Designing a minibinder against a putative zinc ribbon domain-containing protein from Bacillota

Target sequence (possibly one domain of the protein): MIKMAEVPMCQSCGLPFNEEHAHFIATEPDGSKSIYCTNCYKDGKFIAPDLSVEEMIEMIVPILGRAIGEEEARKEMTTLLPTLKRWKKA

Starting minibinder, 93 residues: MLELVREIKRTMRKILRVAAEKKERGESAKESEEVRRLLREAVRVAEKYGNPKFAEAFRDLLETKSDDGSFRFEVAPLSYGFDLLEQRLEAAQ

The predicted pose of the binder on its target:
Amino acid sequence: MIKMAEVPMCQSCGLPFNEEHAHFIATEPDGSKSIYCTNCYKDGKFIAPDLSVEEMIEMIVPILGRAIGEEEARKEMTTLLPTLKRWKKA
Amino acid sequence: MLELVREIKRTMRKILRVAAEKKERGESAKESEEVRRLLREAVRVAEKYGNPKFAEAFRDLLETKSDDGSFRFEVAPLSYGFDLLEQRLEAAQ
Repeated sequence: MIKMAEVPMCQSCGLPFNEEHAHFIATEPDGSKSIYCTNCYKDGKFIAPDLSVEEMIEMIVPILGRAIGEEEARKEMTTLLPTLKRWKKA
Repeated sequence: MLELVREIKRTMRKILRVAAEKKERGESAKESEEVRRLLREAVRVAEKYGNPKFAEAFRDLLETKSDDGSFRFEVAPLSYGFDLLEQRLEAAQ
């Protein structure tokens, strides 16, 4: 079994950390692999730290929807994102 | 449809690979001749299979004036979407 990352997907946007997406895994300031992707996270900080989970969903849905349709994309993202570490209630 | 999705994913793997290389070097993926050529290839694949919606998606990426950060953000969820679509089509067989 090949272990690509500490988590199966970006804990902010849900991007799967599979072989095709491994290069999106961000690097922490100490050089270690992050649980977040380079689209969401840089230099130890979220690129858009004030973004709500609802805003993230609305940004992803039109793009993901180009492949699977917006209705299905919204269903997928509204189910997934609230379970991720960035968006979970502490 | 599955054949189309598989061809698109092959082209997208190349796009993602080039984009990662450009990012590591601090160079623009969006303005790269190679990335633009691959995006045009994706449009042609979609047109070959008679799918104007997928062709439009890749054409929009070519035409956007967004910065390189926005480009990477757009490409990743699109790639994820084709992964999901492939999985659904395979499950339906």

The site on the target combines a hydrophobic surface, including Leu15, Pro16, Phe24, Ile63, Leu64 and Ile68, with polar and charged residues such as Asn18, Glu20, His21, Arg66 and Glu72. The binder lays helix 4 along this surface, with further contacts from helices 1 and 3. Nothing here has been measured: the structures and all effects on binding are computed predictions.

Each mutant is made from, and compared with, the incumbent, meaning the best design so far. Its substitutions are carried forward only if it becomes the new incumbent.

Mutant 1. What happens on changing Arg13 to Ile and Tyr80 to Glu? Arg13, in helix 1, forms a salt bridge with target Glu20. Tyr80, in helix 4, lies against target Gly14, Leu15, Pro16, Leu64 and Met77 and hydrogen-bonds to target Glu76. Result: The pair is predicted to be severely damaging, and no reliable bound arrangement emerges. A carboxylate is probably a poor replacement for an aromatic ring in a largely nonpolar pocket, though losing the salt bridge may also contribute.

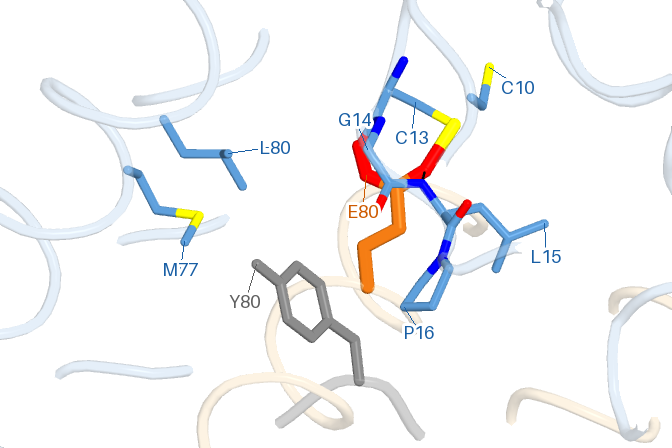
Tyr80 to Glu near target Gly14, Leu15, Pro16 and Met77, with the old side chain gray, the new one orange and target residues blue. Throughout, dashed lines are the polar contacts of just the one model drawn; the text goes by what most predictions agree on, which may be fewer bonds.

Mutant 2. How does the binder respond to changing Ala57 to Phe and Leu78 to Gln? Ala57 in helix 3 and Leu78 in helix 4 both rest against target Arg66. Result: This mutant is expected to be a much weaker binder, and its position on the target is uncertain. Phenylalanine may crowd the arginine, while glutamine may give its aliphatic stem less cover, but the two effects cannot be separated.

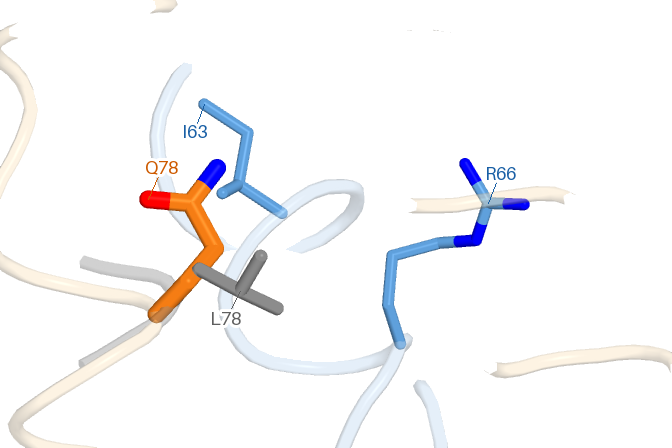
Leu78 to Gln, overlaid on the earlier pose, with target Ile63 and Arg66.

Mutant 3. What follows from two substitutions in helix 4, Phe73 to Val and Asp83 to His? Phe73 contacts target Met59 and Ile63. Asp83 hydrogen-bonds to target Asn18 and sits near target Glu20, which is also negatively charged. Result: The combination is predicted to be advantageous and becomes the incumbent, carrying both substitutions forward. Val73 now touches target Asn39, and His83 leans on target Pro16. Elsewhere, binder Tyr80 gains a hydrogen bond to the backbone of target Gly14, and binder Leu85 meets target Ile68. Relief of charge repulsion is a plausible reason, although neither substitution is tested alone.

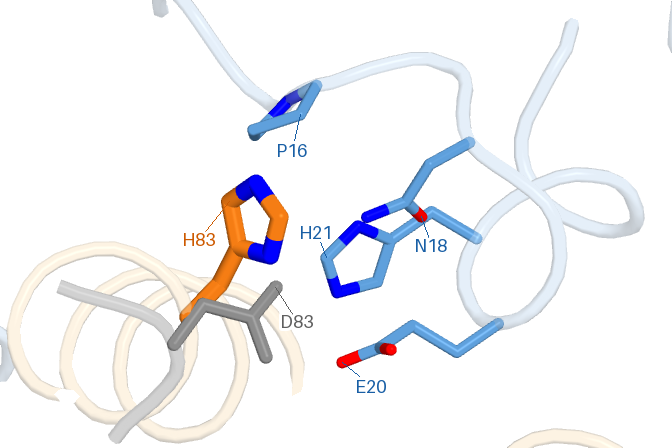
Asp83 to His beside target Pro16, Asn18, Glu20 and His21.

Mutant 4. What is the effect of changing Leu4 to Ala and His83 back to Asp? Leu4, in helix 1, has no consistent contact with the target, while His83 touches target Pro16. Result: Together they are predicted to be very harmful. Ala4 stays out of the interface, and Asp83 recovers its hydrogen bond to target Asn18. The binder loses the Lys9 salt bridge to target Glu20, the Leu78 contact with target Arg66 and the Tyr80 hydrogen bond to target Gly14. The returning negative charge may unsettle the interface, and the smaller alanine could also loosen the binder's own fold.

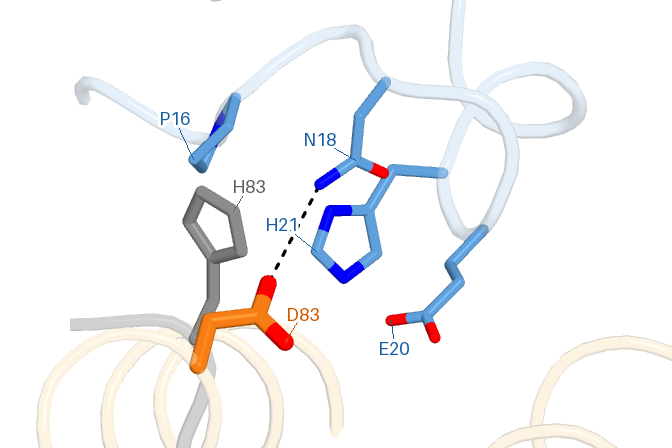
His83 to Asp with target Pro16, Asn18, Glu20 and His21.

Mutant 5. What comes of changing Lys9 to Ala and Val73 to Ile? Lys9, in helix 1, pairs its charge with target Glu20, and Val73 sits against target Asn39. Result: A far weaker binder is expected, with no dependable model of the complex. Alanine cannot make the salt bridge, and the larger isoleucine may fit less well beside the asparagine. Either could be responsible.

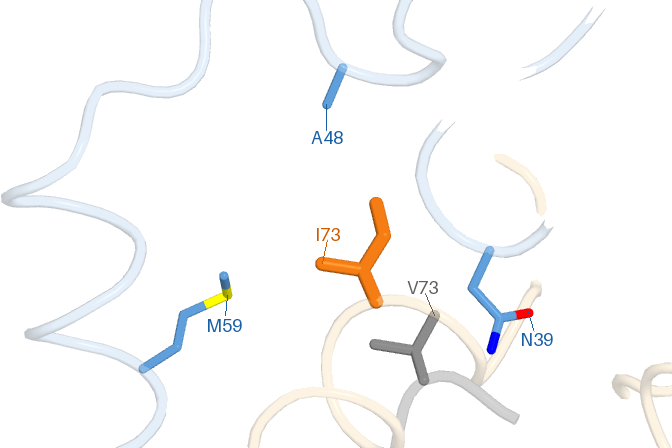
Val73 to Ile near target Asn39, Ala48 and Met59.

Mutant 6. How does the design fare on changing Ala76 to Glu and His83 to Asp? Both lie in helix 4, where Ala76 faces target Leu15 and Phe24, and His83 faces target Pro16. Result: These substitutions are predicted to be highly damaging, and the binder cannot be placed reliably. Asp83 still allows a defined complex in the starting design and mutant 4, which suggests an added cost from pushing a long, charged side chain against the leucine and phenylalanine.

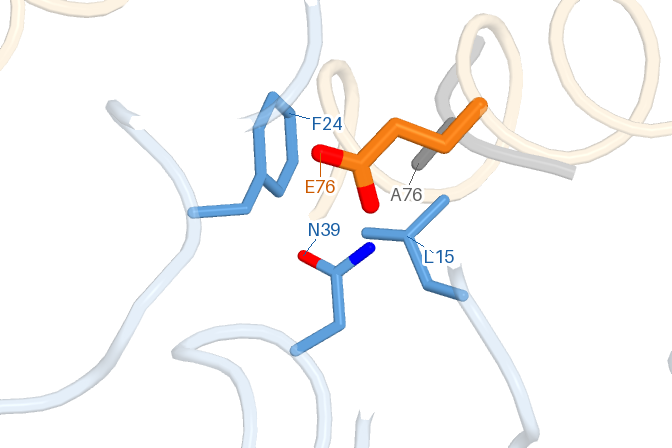
Ala76 to Glu, overlaid on the earlier pose, with target Leu15, Phe24 and Asn39.

Mutant 7. What does a charge reversal in helix 3, Lys53 to Glu, do? Lys53 has only a glancing contact with target Arg66. Result: The reversal is predicted to be tolerated, leaving binding about the same, and the incumbent stays. Glu53 likewise just brushes the arginine. The side chain is probably too peripheral for its charge to count for much.

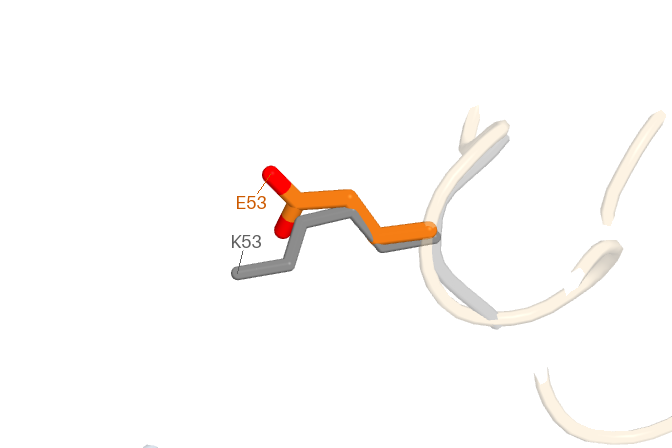
Lys53 to Glu, with no target residue close enough to be drawn.

Mutant 8. What about Arg72 to Gln, in helix 4? Arg72 lies against target Phe24 and hydrogen-bonds to target Thr38, and it makes a backbone hydrogen bond with target Asn39. Result: This is predicted to be harmless, with no real gain, so it is not kept. Gln72 retains only the backbone bond. The arginine's other contacts appear dispensable, a reminder that a contact seen in a structure need not contribute much.

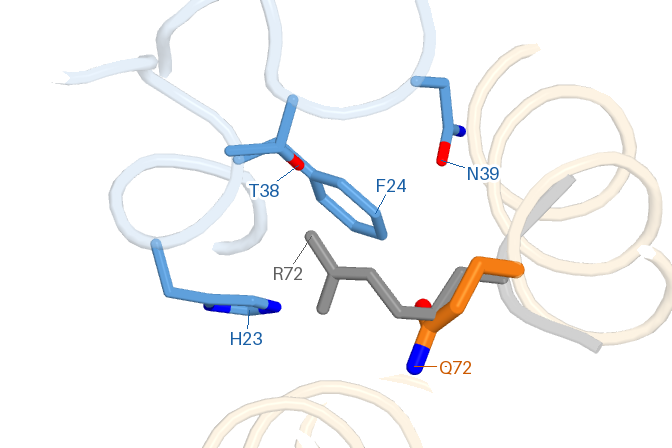
Arg72 to Gln among target His23, Phe24, Thr38 and Asn39.

Mutant 9. How does changing Gly81 to Trp affect the design? Gly81, in helix 4, is just within reach of target Leu64, Ala67 and Ile68. Result: Tryptophan here is predicted to be very harmful, and no clear binding position is found. Although the neighbouring surface is hydrophobic, the helices probably approach too closely to admit a large ring.

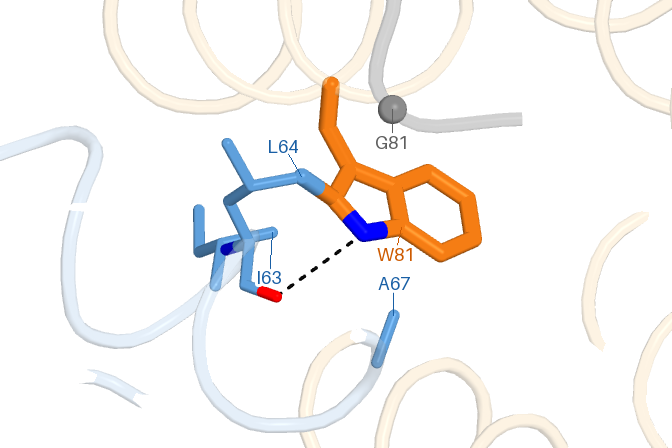
Gly81 to Trp opposite target Ile63, Leu64 and Ala67.

Mutant 10. What happens with the single substitution Arg13 to Asn? In the current incumbent, this helix 1 arginine touches target Glu19 and forms a salt bridge with it. Result: The mutant is expected to be a much weaker binder, and its contacts cannot be assigned with confidence. Asparagine is polar but short and neutral, so this acidic stretch of the target seems to call for arginine's reach, its charge or both.

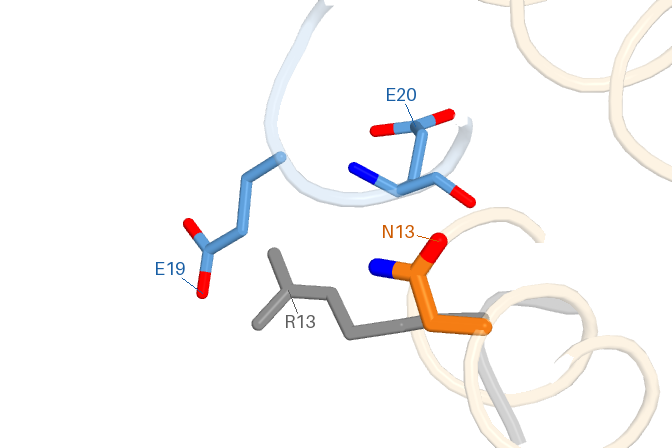
Arg13 to Asn, overlaid on the earlier pose, with target Glu19 and Glu20.

Mutant 11. What does changing Arg17 to Glu, one turn further along helix 1, do? Arg17 only grazes target His23. Result: The substitution is predicted to be tolerated, with essentially no change, and the incumbent stands. Glu17 has the same marginal contact. Unlike Arg13, Arg17 has no salt bridge with the target to lose, which may explain the difference.

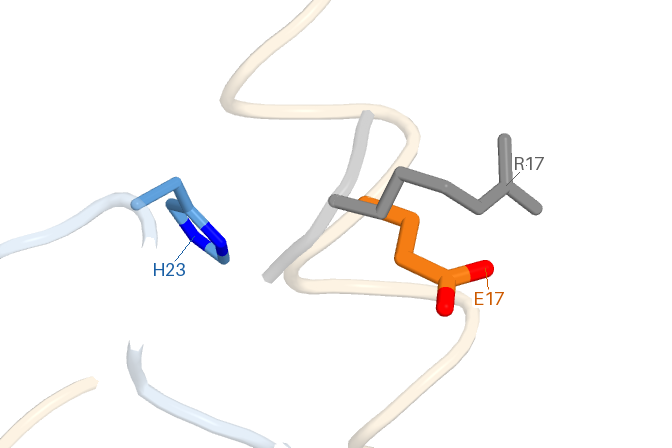
Arg17 to Glu beside target His23.

Mutant 12. What is the effect of changing His83 to Ile? The histidine, in helix 4, rests on target Pro16. Result: Isoleucine is predicted to be severely damaging, leaving the bound arrangement unresolved. With target Asn18, Glu20 and His21 nearby, a branched hydrocarbon may be a poor match. Taken with the aspartate mutants, this suggests a preference for a side chain that is polar without being negative.

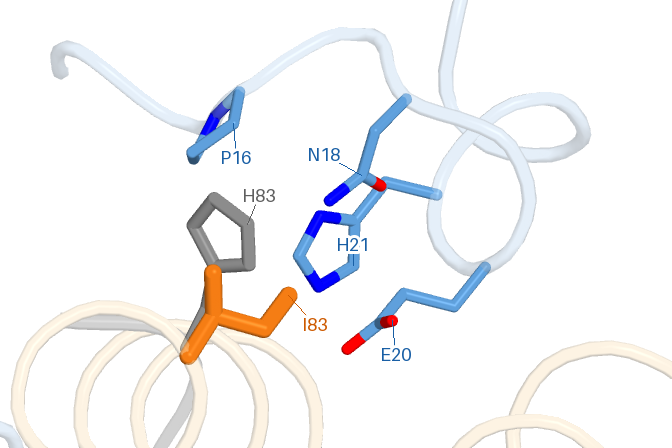
His83 to Ile, overlaid on the earlier pose, with target Pro16, Asn18, Glu20 and His21.

Mutant 13. What if Ser79 to Leu accompanies His83 to Ile? Ser79 hydrogen-bonds to target His21, one helical turn from where His83 meets target Pro16. Result: A far weaker binder is again expected, with no trustworthy placement. Leucine cannot make serine's side-chain hydrogen bond, but Ile83 alone already produces a large predicted loss. The comparison shows only that Leu79 does not rescue it.

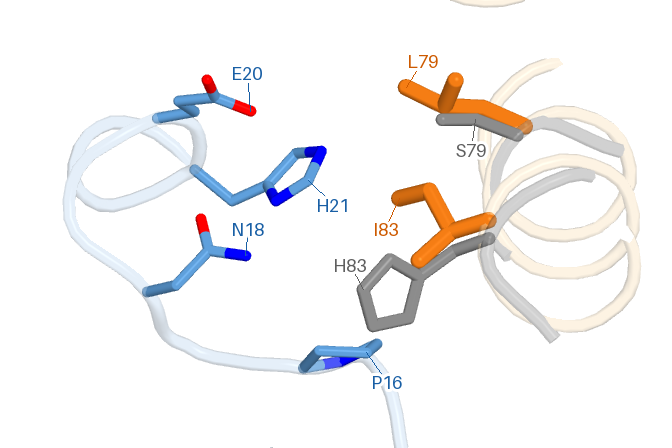
Ser79 to Leu and His83 to Ile with target Pro16, Asn18, Glu20 and His21.

Mutant 14. How does Ser79 to Lys fare on its own? It replaces the helix 4 hydrogen-bond partner of target His21 with a positive side chain near target Glu20. Result: Lysine is predicted to be very harmful, and the complex is poorly defined. The position probably needs a small polar group, and a nearby opposite charge does not seem to compensate for the extra length.

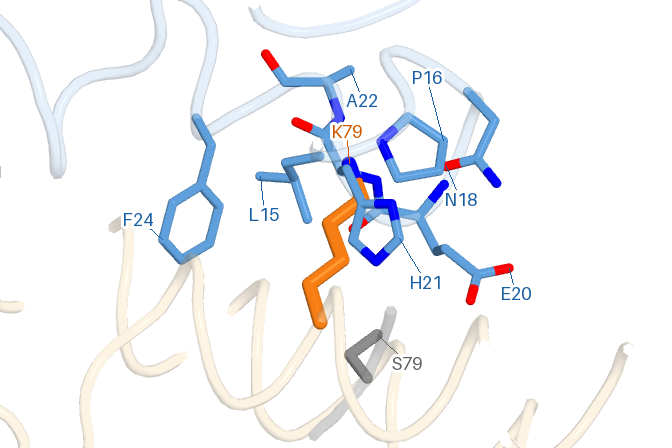
Ser79 to Lys, overlaid on the earlier pose, with target residues including Leu15, Glu20, His21 and Phe24.

Mutant 15. What follows from changing Pro77 to His? Pro77, in helix 4, sits against target Ile63. Result: The substitution is predicted to be helpful, and this mutant becomes the incumbent. His77 keeps the contact with target Ile63 and also reaches target Cys13 and Ile60. Binder Ser79 now nestles against target His21, while binder Arg72 loses its backbone bond with target Asn39 and binder His83 leaves target Pro16. The larger ring probably fills space that proline leaves empty, and restoring a backbone NH may also suit the helix.

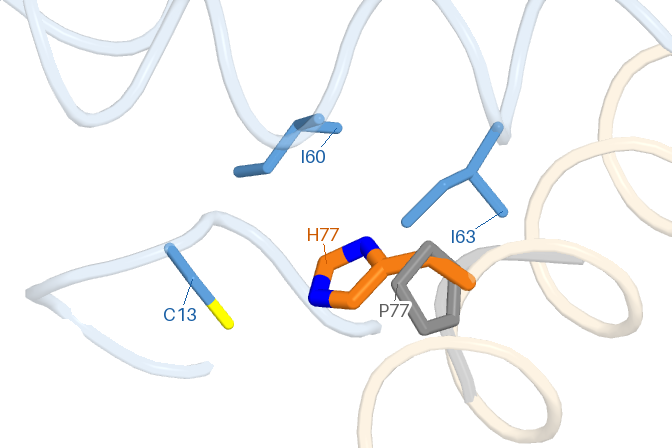
Pro77 to His with target Cys13, Ile60 and Ile63.

Mutant 16. What comes of two helix 1 substitutions, Arg13 to Ile and Leu16 to Lys? In this incumbent, Arg13 lies along target Glu20 and forms a salt bridge with it, and Leu16 contacts target Phe24. Result: The pair is predicted to be highly damaging. Ile13 still touches the glutamate but cannot pair with its charge. Lys16 stays against target Phe24 and adds contact and a hydrogen bond with target His21. Meanwhile, binder Ser79 loses its hold on that histidine, and binder Tyr80 loses its hydrogen bond to target Gly14. Lysine may be displacing the serine, but every mutant lacking Arg13 fares badly, so the lost salt bridge is also a suspect.

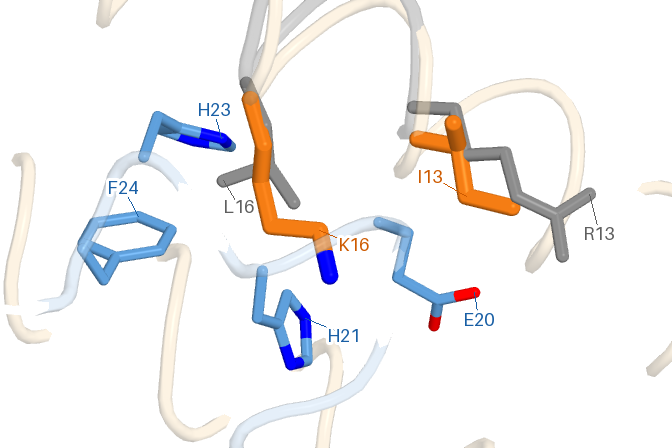
Arg13 to Ile and Leu16 to Lys near target Glu20, His21, His23 and Phe24.

Mutant 17. How does the binder respond to changing Leu85 to Pro? Leu85, in helix 4, makes a hydrophobic contact with target Ile68. Result: This mutant is expected to be a much weaker binder. Pro85 has no lasting contact with the target, and the interface rearranges. Binder His83 meets target Glu20, while binder Leu89 touches target Ala67 and binder Glu90 forms a main-chain hydrogen bond with it. The binder gives up the Lys9 salt bridge to target Glu20, the Tyr80 bond to target Gly14 and the Leu84 contact with target Leu64. Proline probably distorts the helix, which would explain effects so far from the substitution.

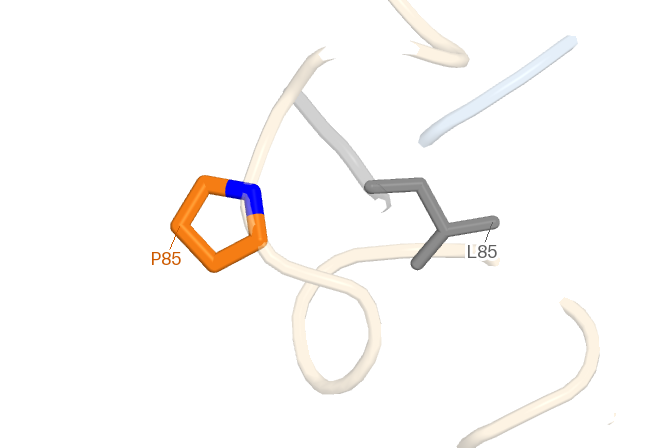
Leu85 to Pro, with the earlier binder overlaid on the new pose and no target residue close enough to be drawn.

The best design overall is mutant 15, which carries Phe73 to Val, Pro77 to His and Asp83 to His. It is expected to be a much stronger binder than the starting design, and its interface is modelled with confidence.

Final sequence: MLELVREIKRTMRKILRVAAEKKERGESAKESEEVRRLLREAVRVAEKYGNPKFAEAFRDLLETKSDDGSFRVEVAHLSYGFHLLEQRLEAAQ

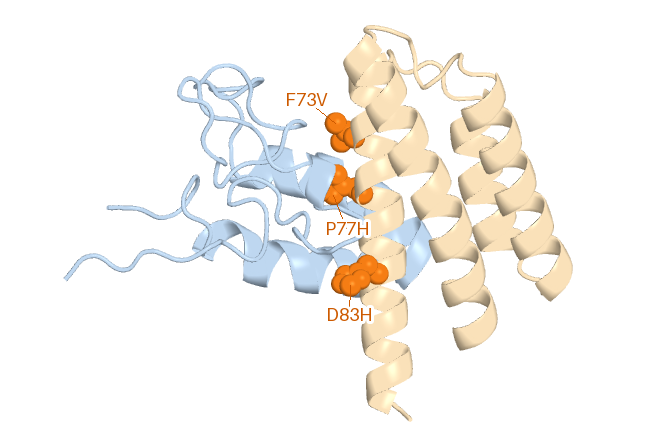
The whole final complex, with the target pale blue, the binder pale orange and the side chains that differ from the start as orange spheres.

The predictions favor a binder whose helix 4 fits closely along the target's hydrophobic surface. That means an aromatic Tyr80 among target Leu15, Pro16, Leu64 and Met77, hydrogen-bonded to the backbone of target Gly14, and a His77 ring reaching target Cys13, Ile60 and Ile63. Binder Leu84 and Leu85 cover target Ile68, and small residues appear to suit binder positions 76 and 81. At the polar edge, the favored residues are a small Ser79 bonded to target His21 and a nonacidic His83 bonded to target Asn18. Helix 1 supplies long positive side chains, Lys9 and Arg13, for target Glu20, while binder Ala57, Asp60 and Leu78 surround target Arg66. The evidence is firmest for binder positions 13, 77, 79, 81 and 83, where single substitutions change the outcome. The rest comes from paired substitutions or modelled contacts alone.

Binder positions 17, 53 and 72 appear to leave room for variation. The predictions argue against acidic residues at binder positions 76, 80 and 83, bulk at 79 or 81, isoleucine at 83, proline at 85, and removing the positive charges that face the target's Glu19 and Glu20.